The covered surface was a largely helical patch on a Rap1a immunity protein domain-containing protein from Alphaproteobacteria, where alanines and other nonpolar residues lay alongside charged side chains and neighboring loops. The binder was a nanobody, numbered here sequentially rather than by an antibody scheme. All structures and changes in binding came from computation, not measurement.

Target: MEGRDRYTYVAGIVEGLAHARFVKDAKDTQGRACIYTWFYNDKATIQKIYEAFERYPGTLPGAIVGALAATKCGV

Starting nanobody: EVQLVESGGGLVQPGGSLRLSCAASDYLSRFLSMGWYRQAPGKGREFVAAILLGDLEDYADSVKGRFTISRDNSKNTVYLQMNSLRAEDTAVYYCAAVSLGRGFRFYWGQGTQVTVSS

Co-folded model of the target and the binder:
Amino acid sequence: MEGRDRYTYVAGIVEGLAHARFVKDAKDTQGRACIYTWFYNDKATIQKIYEAFERYPGTLPGAIVGALAATKCGV
Amino acid sequence: EVQLVESGGGLVQPGGSLRLSCAASDYLSRFLSMGWYRQAPGKGREFVAAILLGDLEDYADSVKGRFTISRDNSKNTVYLQMNSLRAEDTAVYYCAAVSLGRGFRFYWGQGTQVTVSS
């Protein structure tokens, strides 16, 4: 998975995580907003995600992205 | 079962410094991330700082330039050096770690109180 397709794949995971967080928080928007800010407004985030994929090749991508989002935004 | 034990909290005056320690019961290399969160009275827990992927540092904007996260792998310990402390830094500081498996697990310490007051 290369370039633009790799980014779109990760963005899809992040959008799913953000929506799940919104539902979990009973429509409170703070956690969802943190995930959006973490992914879209911090240019370093995508690079950290790609590095994590390389370091954990046997781990499901959703678990990796979820763990990084949880580190920044709690659960 | 992972245990995290914080120490080093206390009472300091504004402008002062403290160093927090978090000793883990397992090798630091087993964690995707390890770091610090804080909770002031009447507020939710907020992110302070973390070490990701063994060596990447991340900080909340409110602490950048004043706080430094570090680790000592031989002691399974993560540190938070807090300089130029302000009253708004008053909180319980929690060590936390995230490990990967089939999903991920979040581990919390018991917390250590930091009070910044004249």
């Amino acid at each position: 998975m290369e370039g633009r397709d790799r980014y779109t794949y990760v963005a899809g995971i992040v959008e799913g995580l953000a929506h799940a967080r919104f539902v979990k928080d009973a429509k409170d928007t703070q956690g969802r907003a943190c995930i959006y800010t973490w992914f879209y407004n911090d240019k370093a985030t995508i690079q950290k995600i790609y590095e994590a994929f390389e370091r954990y090749p046997g781990t499901l991508p959703g678990a990796i992205v979820g763990a990084l989002a949880a580190t920044k935004c709690g659960v | 079962e992972v245990q995290l034990v914080e120490s080093g909290g206390g009472l300091v005056q504004p402008g002062g410094s403290l160093r927090l320690s978090c000793a883990a019961s397992d090798y630091l290399s087993r964690f995707l991330s390890m770091g610090w969160y804080r909770q002031a009275p009447g507020k939710g827990r907020e992110f302070v700082a973390a070490i990701l992927l063994g060596d990447l540092e991340d900080y909340a904007d409110s602490v950048k330039g004043r706080f430094t996260i570090s680790r000592d792998n031989s002691k399974n310990t993560v540190y938070l050096q807090m300089n130029s402390l302000r009253a708004e830094d008053t909180a319980v500081y929690y060590c936390a770690a995230v490990s990967l498996g089939r999903g991920f697990r979040f581990y919390w310490g018991q917390g250590t109180q930091v009070t910044v007051s004249s």

At the start, the binder's CDR1 placed L32 against target Y56, A67 and L68, and hydrogen-bonded to target T71 through S33. CDR2 faced the target's charged K48, E51, R55 and K72. In CDR3, V98, L100, F104 and F106 covered a mostly nonpolar stretch that included target I64, A67 and A70.

Predicted affinity following L53Y turned out higher. The binder's leucine had rested on target E51 and A52, with a backbone hydrogen bond to R55. Tyrosine instead lay against target A52, R55 and Y56 and hydrogen-bonded to the backbone of K48, while binder D55 no longer sat near the like-charged target E51. The broader ring and reduced repulsion may both have helped. L53Y was carried forward.

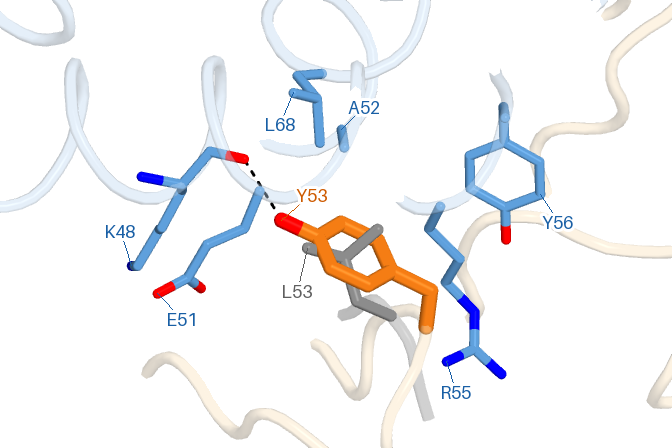
L53Y, with the old side chain in gray, the new one in orange, and target residues including K48, A52, R55 and Y56 in blue. Here and below, any dashes link polar atoms that lie close in one sampled model; the text goes by what most predictions agree on, which may be fewer bonds.

In a word, the prediction for L52Y+F104W was worse. Binder position 52 went from grazing target L68 to contacting K48, L68 and T71, and the tryptophan added target A63 to the phenylalanine's contacts. These gains did not explain the decline, and neither replacement was kept.

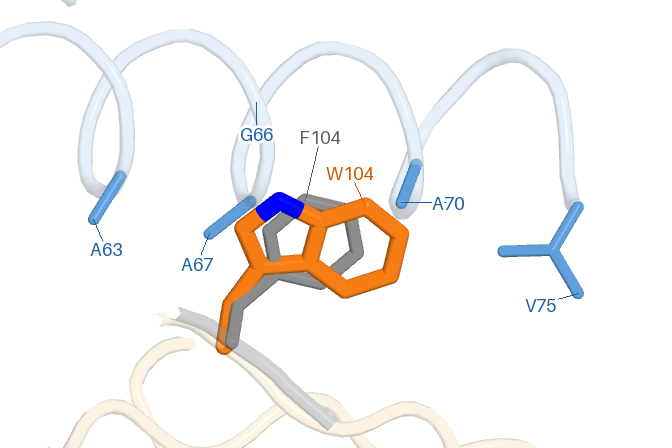
F104W beside target A63, G66, A67, A70 and V75.

Introducing F104Y was predicted to leave binding about the same. The ring still covered target G66, A67 and A70 but lost V75. Its hydroxyl found no hydrogen-bond partner on this nonpolar patch, and F104 stayed.

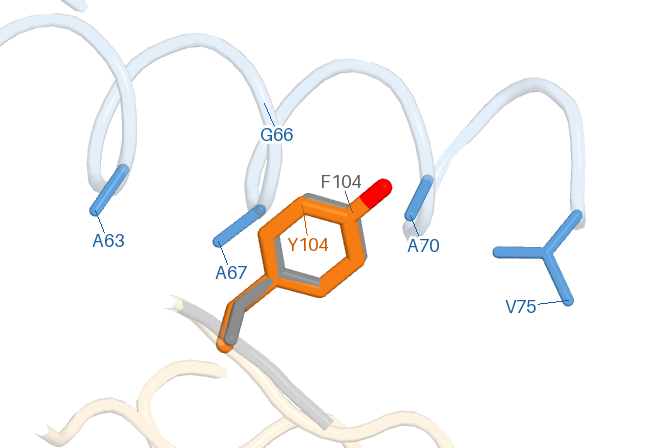
F104Y with target G66, A67, A70 and V75.

Carrying L32F+Y53F+S99R, the binder was expected to attach more firmly. F32 reached target Y56 as well as A67 and L68. F53 gave up the hydrogen bond to target K48 but added E51, L68 and a backbone hydrogen bond to R55. Binder D55 also formed a salt bridge with target R55, and binder L52 settled onto target L68 and T71. Position 99 made no lasting contact before or after. Fuller packing around target Y56 and L68 was a plausible cause, though no single replacement could be credited. This became the best design so far.

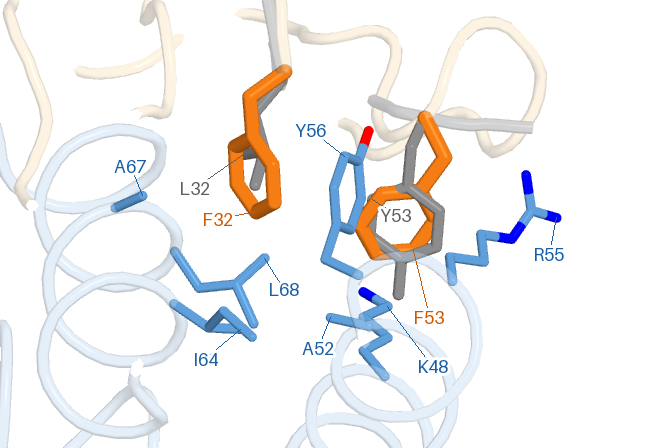
Y53F and L32F among target A52, R55, Y56, A67 and L68.

Predicted affinity for the F53S+F104V variant went down. Serine traded all of the ring's contacts at binder position 53 for a hydrogen bond to target Y56, and the salt bridge to target R55 disappeared. Valine kept target G66 and A67 but fell short of A70 and V75. The smaller side chains probably buried too little surface, and both were dropped.

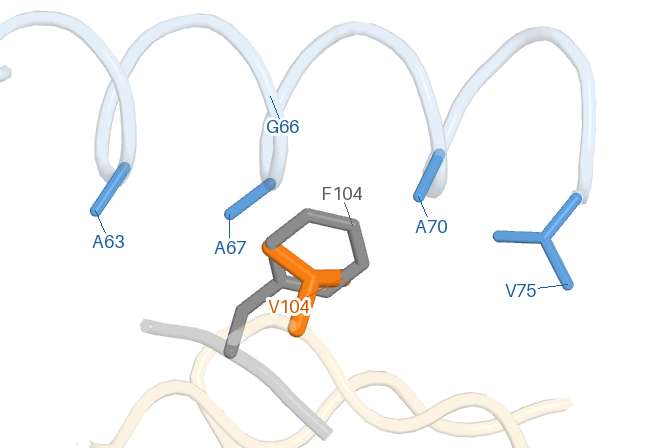
F104V beside target G66, A67, A70 and V75.

With L52F+Y59T, the modelled complex appeared less stable than that of the best design so far. F52 met the same target residues as leucine, L68 and T71, but the neighboring binder F53 lost target E51, L68 and its hydrogen bond to R55. Threonine also gave up a faint contact with target K72. The bulkier residue at 52 may have displaced its neighbor, and the pair was set aside.

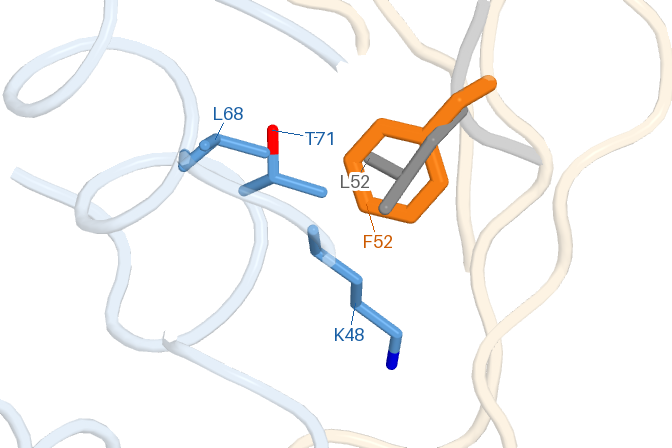
L52F with target K48, L68 and T71.

Computed affinity following F53Y+G54N came out higher. Tyrosine kept target A52, R55 and Y56, released E51 and L68, and hydrogen-bonded to the backbone of A52 in place of the bond to R55. N54 only brushed target E51, where glycine had made no contact. The salt bridge to target R55 was lost, but the binder's framework Y37 gained hydrogen bonds to the backbone of target K72 and C73, suggesting a favorable shift in seating. Both replacements entered the best design so far.

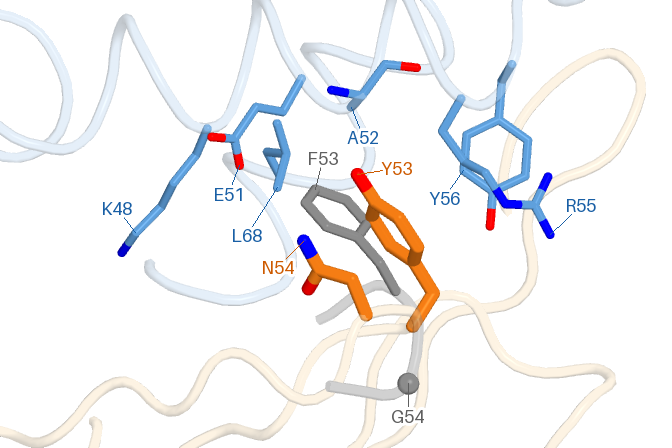
F53Y and G54N near target E51, A52, R55 and Y56.

Summed up in a word, the prediction for F104Y on this background was neutral. The ring again held target G66, A67 and A70 while losing V75, and binder N54 gained a hydrogen bond to target E51. Phenylalanine was retained.

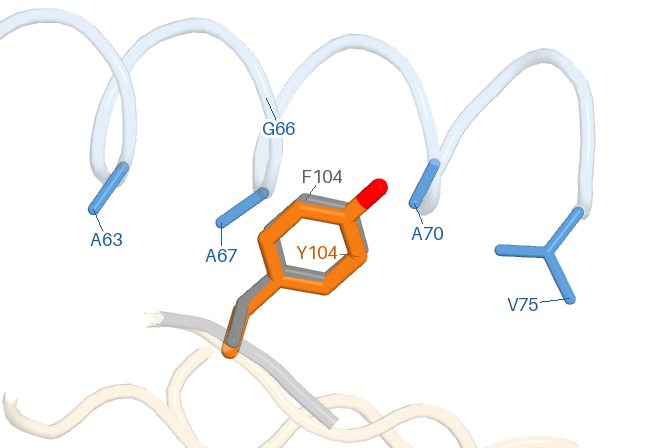
F104Y against target A63, G66, A67, A70 and V75.

Introducing S33Y+Y53L+D58P was predicted to lower binding sharply. No reliable bound arrangement emerged, so new contacts could not be read. The replacements removed the serine bonded to target T71, the ring on target A52, R55 and Y56, and the aspartate paired with target K48 and K72. Any of these losses could have mattered, and the variant was discarded.

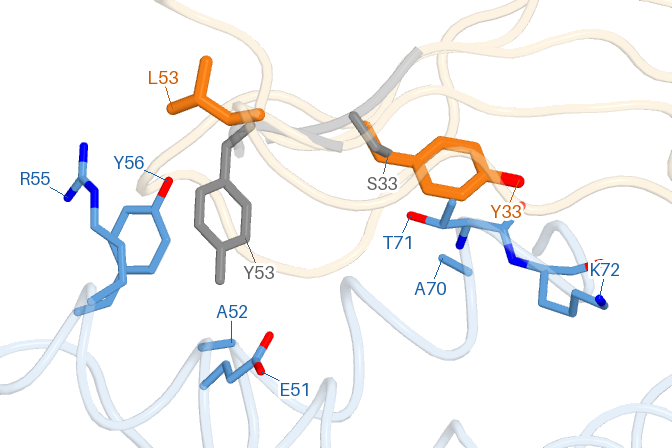
Y53L and S33Y, laid onto the earlier design's pose, with target A52, R55, Y56 and T71.

Carrying S33R+A50T+Y59W, the binder was expected to attach far less firmly. Its placement was again too uncertain to interpret. Beforehand, binder A50 and Y59 had only skimmed target T71 and K72, respectively, whereas S33 had hydrogen-bonded to T71. Both unplaced variants put a large residue at 33, which hinted at limited room there without proving it. Nothing was carried forward.

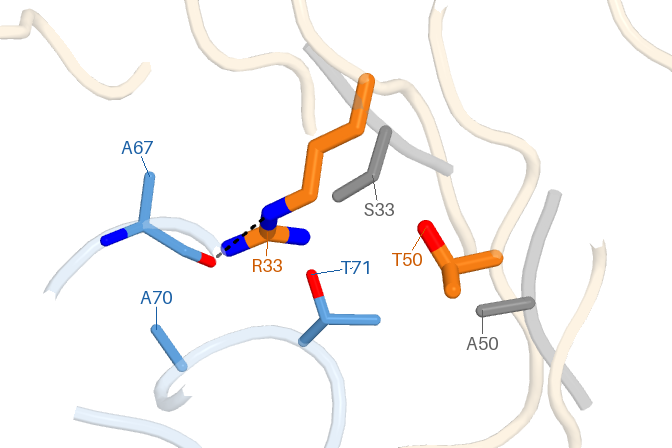
S33R and A50T beside target A67, A70 and T71.

Predicted affinity for the A50F+G101L+F104W variant fell. F50 pressed on target T71 and K72, where alanine had hardly reached T71, and L101 remained as marginal to target T59 as glycine had been. Tryptophan again added target A63, while binder L100 lost target I64. The extra bulk may have disturbed the fit of CDR3, and the variant was not kept.

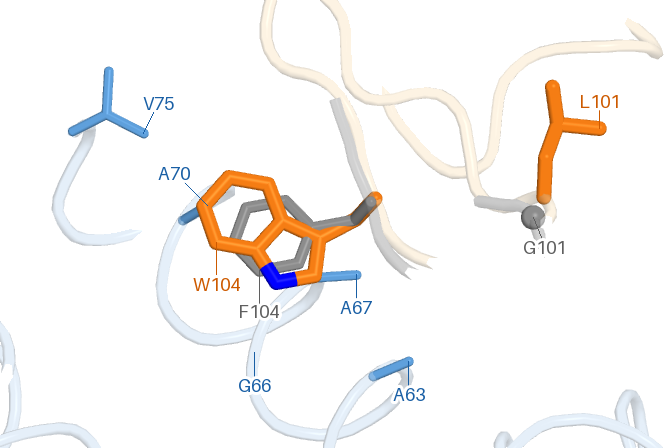
F104W and G101L with target A63, G66, A67, A70 and V75.

With D58E+G101I+F106K, the modelled complex appeared far less stable than that of the best design so far. Glutamate preserved the salt bridges to target K48 and K72 and escaped the nearby like charge of D42, while I101 made no lasting contact. F106 had covered target A70, G74 and V75; lysine packed only against V75 and hydrogen-bonded to the backbone of A70. Exchanging a ring for a charge on this nonpolar patch seemed the likeliest cost, though it was not tested alone. All three were dropped.

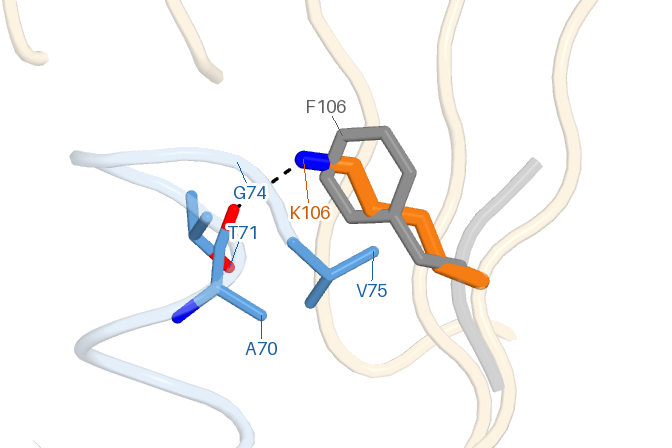
F106K near target A70, T71, G74 and V75.

Predicted affinity following L52S+Y53L+R99S turned out much lower. S52 lost target L68, and L53 merely grazed target Y56, giving up the tyrosine's packing and hydrogen bond. Binder D58 also lost its salt bridge to target K48, while position 99 stayed off the interface. CDR2 had apparently lost much of its grip, and the variant was discarded.

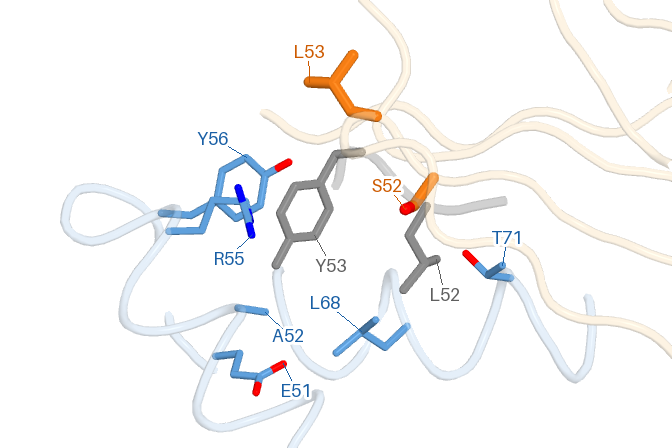
Y53L and L52S among target A52, R55, Y56, L68 and T71.

The word for F104Y+R105S, as predicted, was neutral. Tyrosine once more let go of target V75, and binder N54 bonded to target E51. Neither arginine nor serine at binder position 105 steadily engaged the target, which fitted the lack of effect. The best design so far stood.

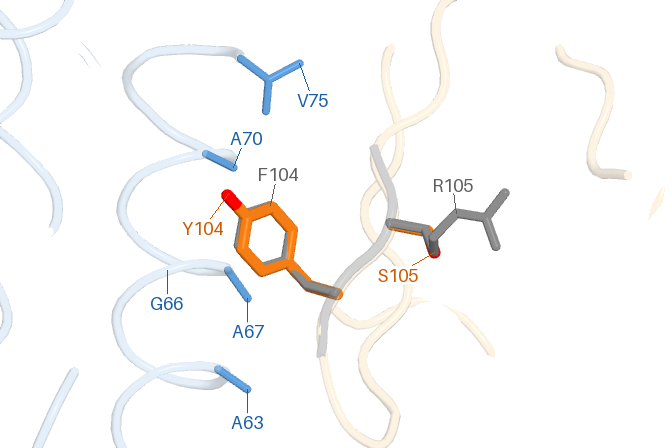
F104Y and R105S with target G66, A67, A70 and V75.

Introducing L56Y into the binder left predicted binding essentially intact. Leucine and tyrosine both leaned on target K48, so the ring apparently offered nothing extra. Leucine stayed.

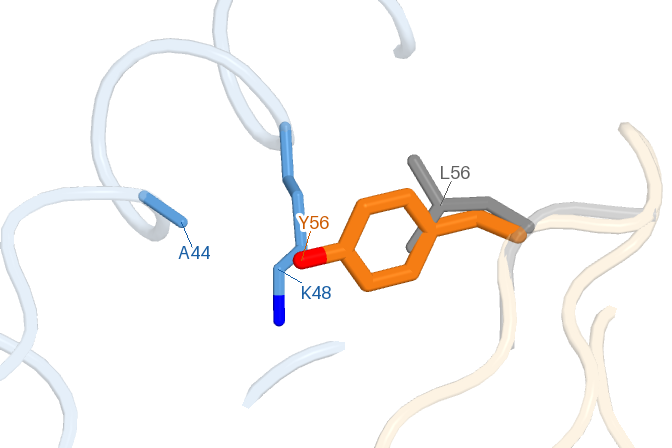
Binder L56Y beside target A44 and K48.

Carrying R102L, the binder was expected to attach with about equal firmness. Both side chains only skirted target L60 and A63, and a hydrogen bond from binder N54 to target E51 again brought no evident gain. The replacement was not kept.

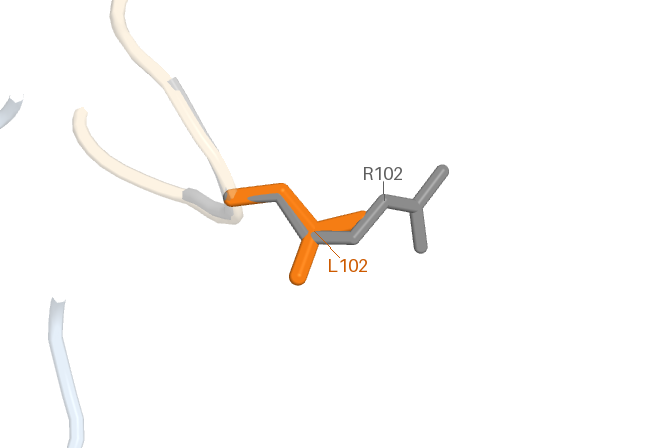
R102L, with no target residue close enough to be drawn.

The best design overall was the one reached with F53Y+G54N. It differed from the start by L32F+L53Y+G54N+S99R and was predicted to bind far better, with a confidently modelled interface.

Final nanobody: EVQLVESGGGLVQPGGSLRLSCAASDYLSRFFSMGWYRQAPGKGREFVAAILYNDLEDYADSVKGRFTISRDNSKNTVYLQMNSLRAEDTAVYYCAAVRLGRGFRFYWGQGTQVTVSS

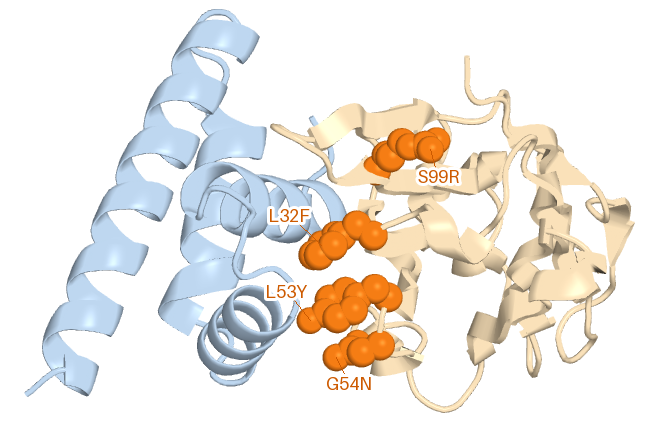
The whole final complex, with the target in pale blue, the binder in pale orange, and side chains that differ from the start as orange spheres.

Against this target, the predictions favored an aromatic ring at binder position 53 over target A52, R55 and Y56; tyrosine there was the only replacement shown to help by itself. Binder F32 and a medium-sized L52 accompanied it around target L68. The nonpolar stretch suited the binder's hydrophobic V98, L100, F104 and F106, with tyrosine an equal at 104. Polar anchoring came from a small S33 on target T71, Y37 on the target backbone from A70 to G74, and an acidic residue at 58 against target K48 and K72. Binder positions 56, 102 and 105 tolerated the replacements tried.

The predictions disfavored large residues at binder position 33, serine or leucine at 53, rings or serine at 52, valine or tryptophan at 104, and lysine at 106, although most of that evidence came from combined replacements. They favored side chains matched to the surface in size and polarity, since extra contacts alone did not ensure a better design.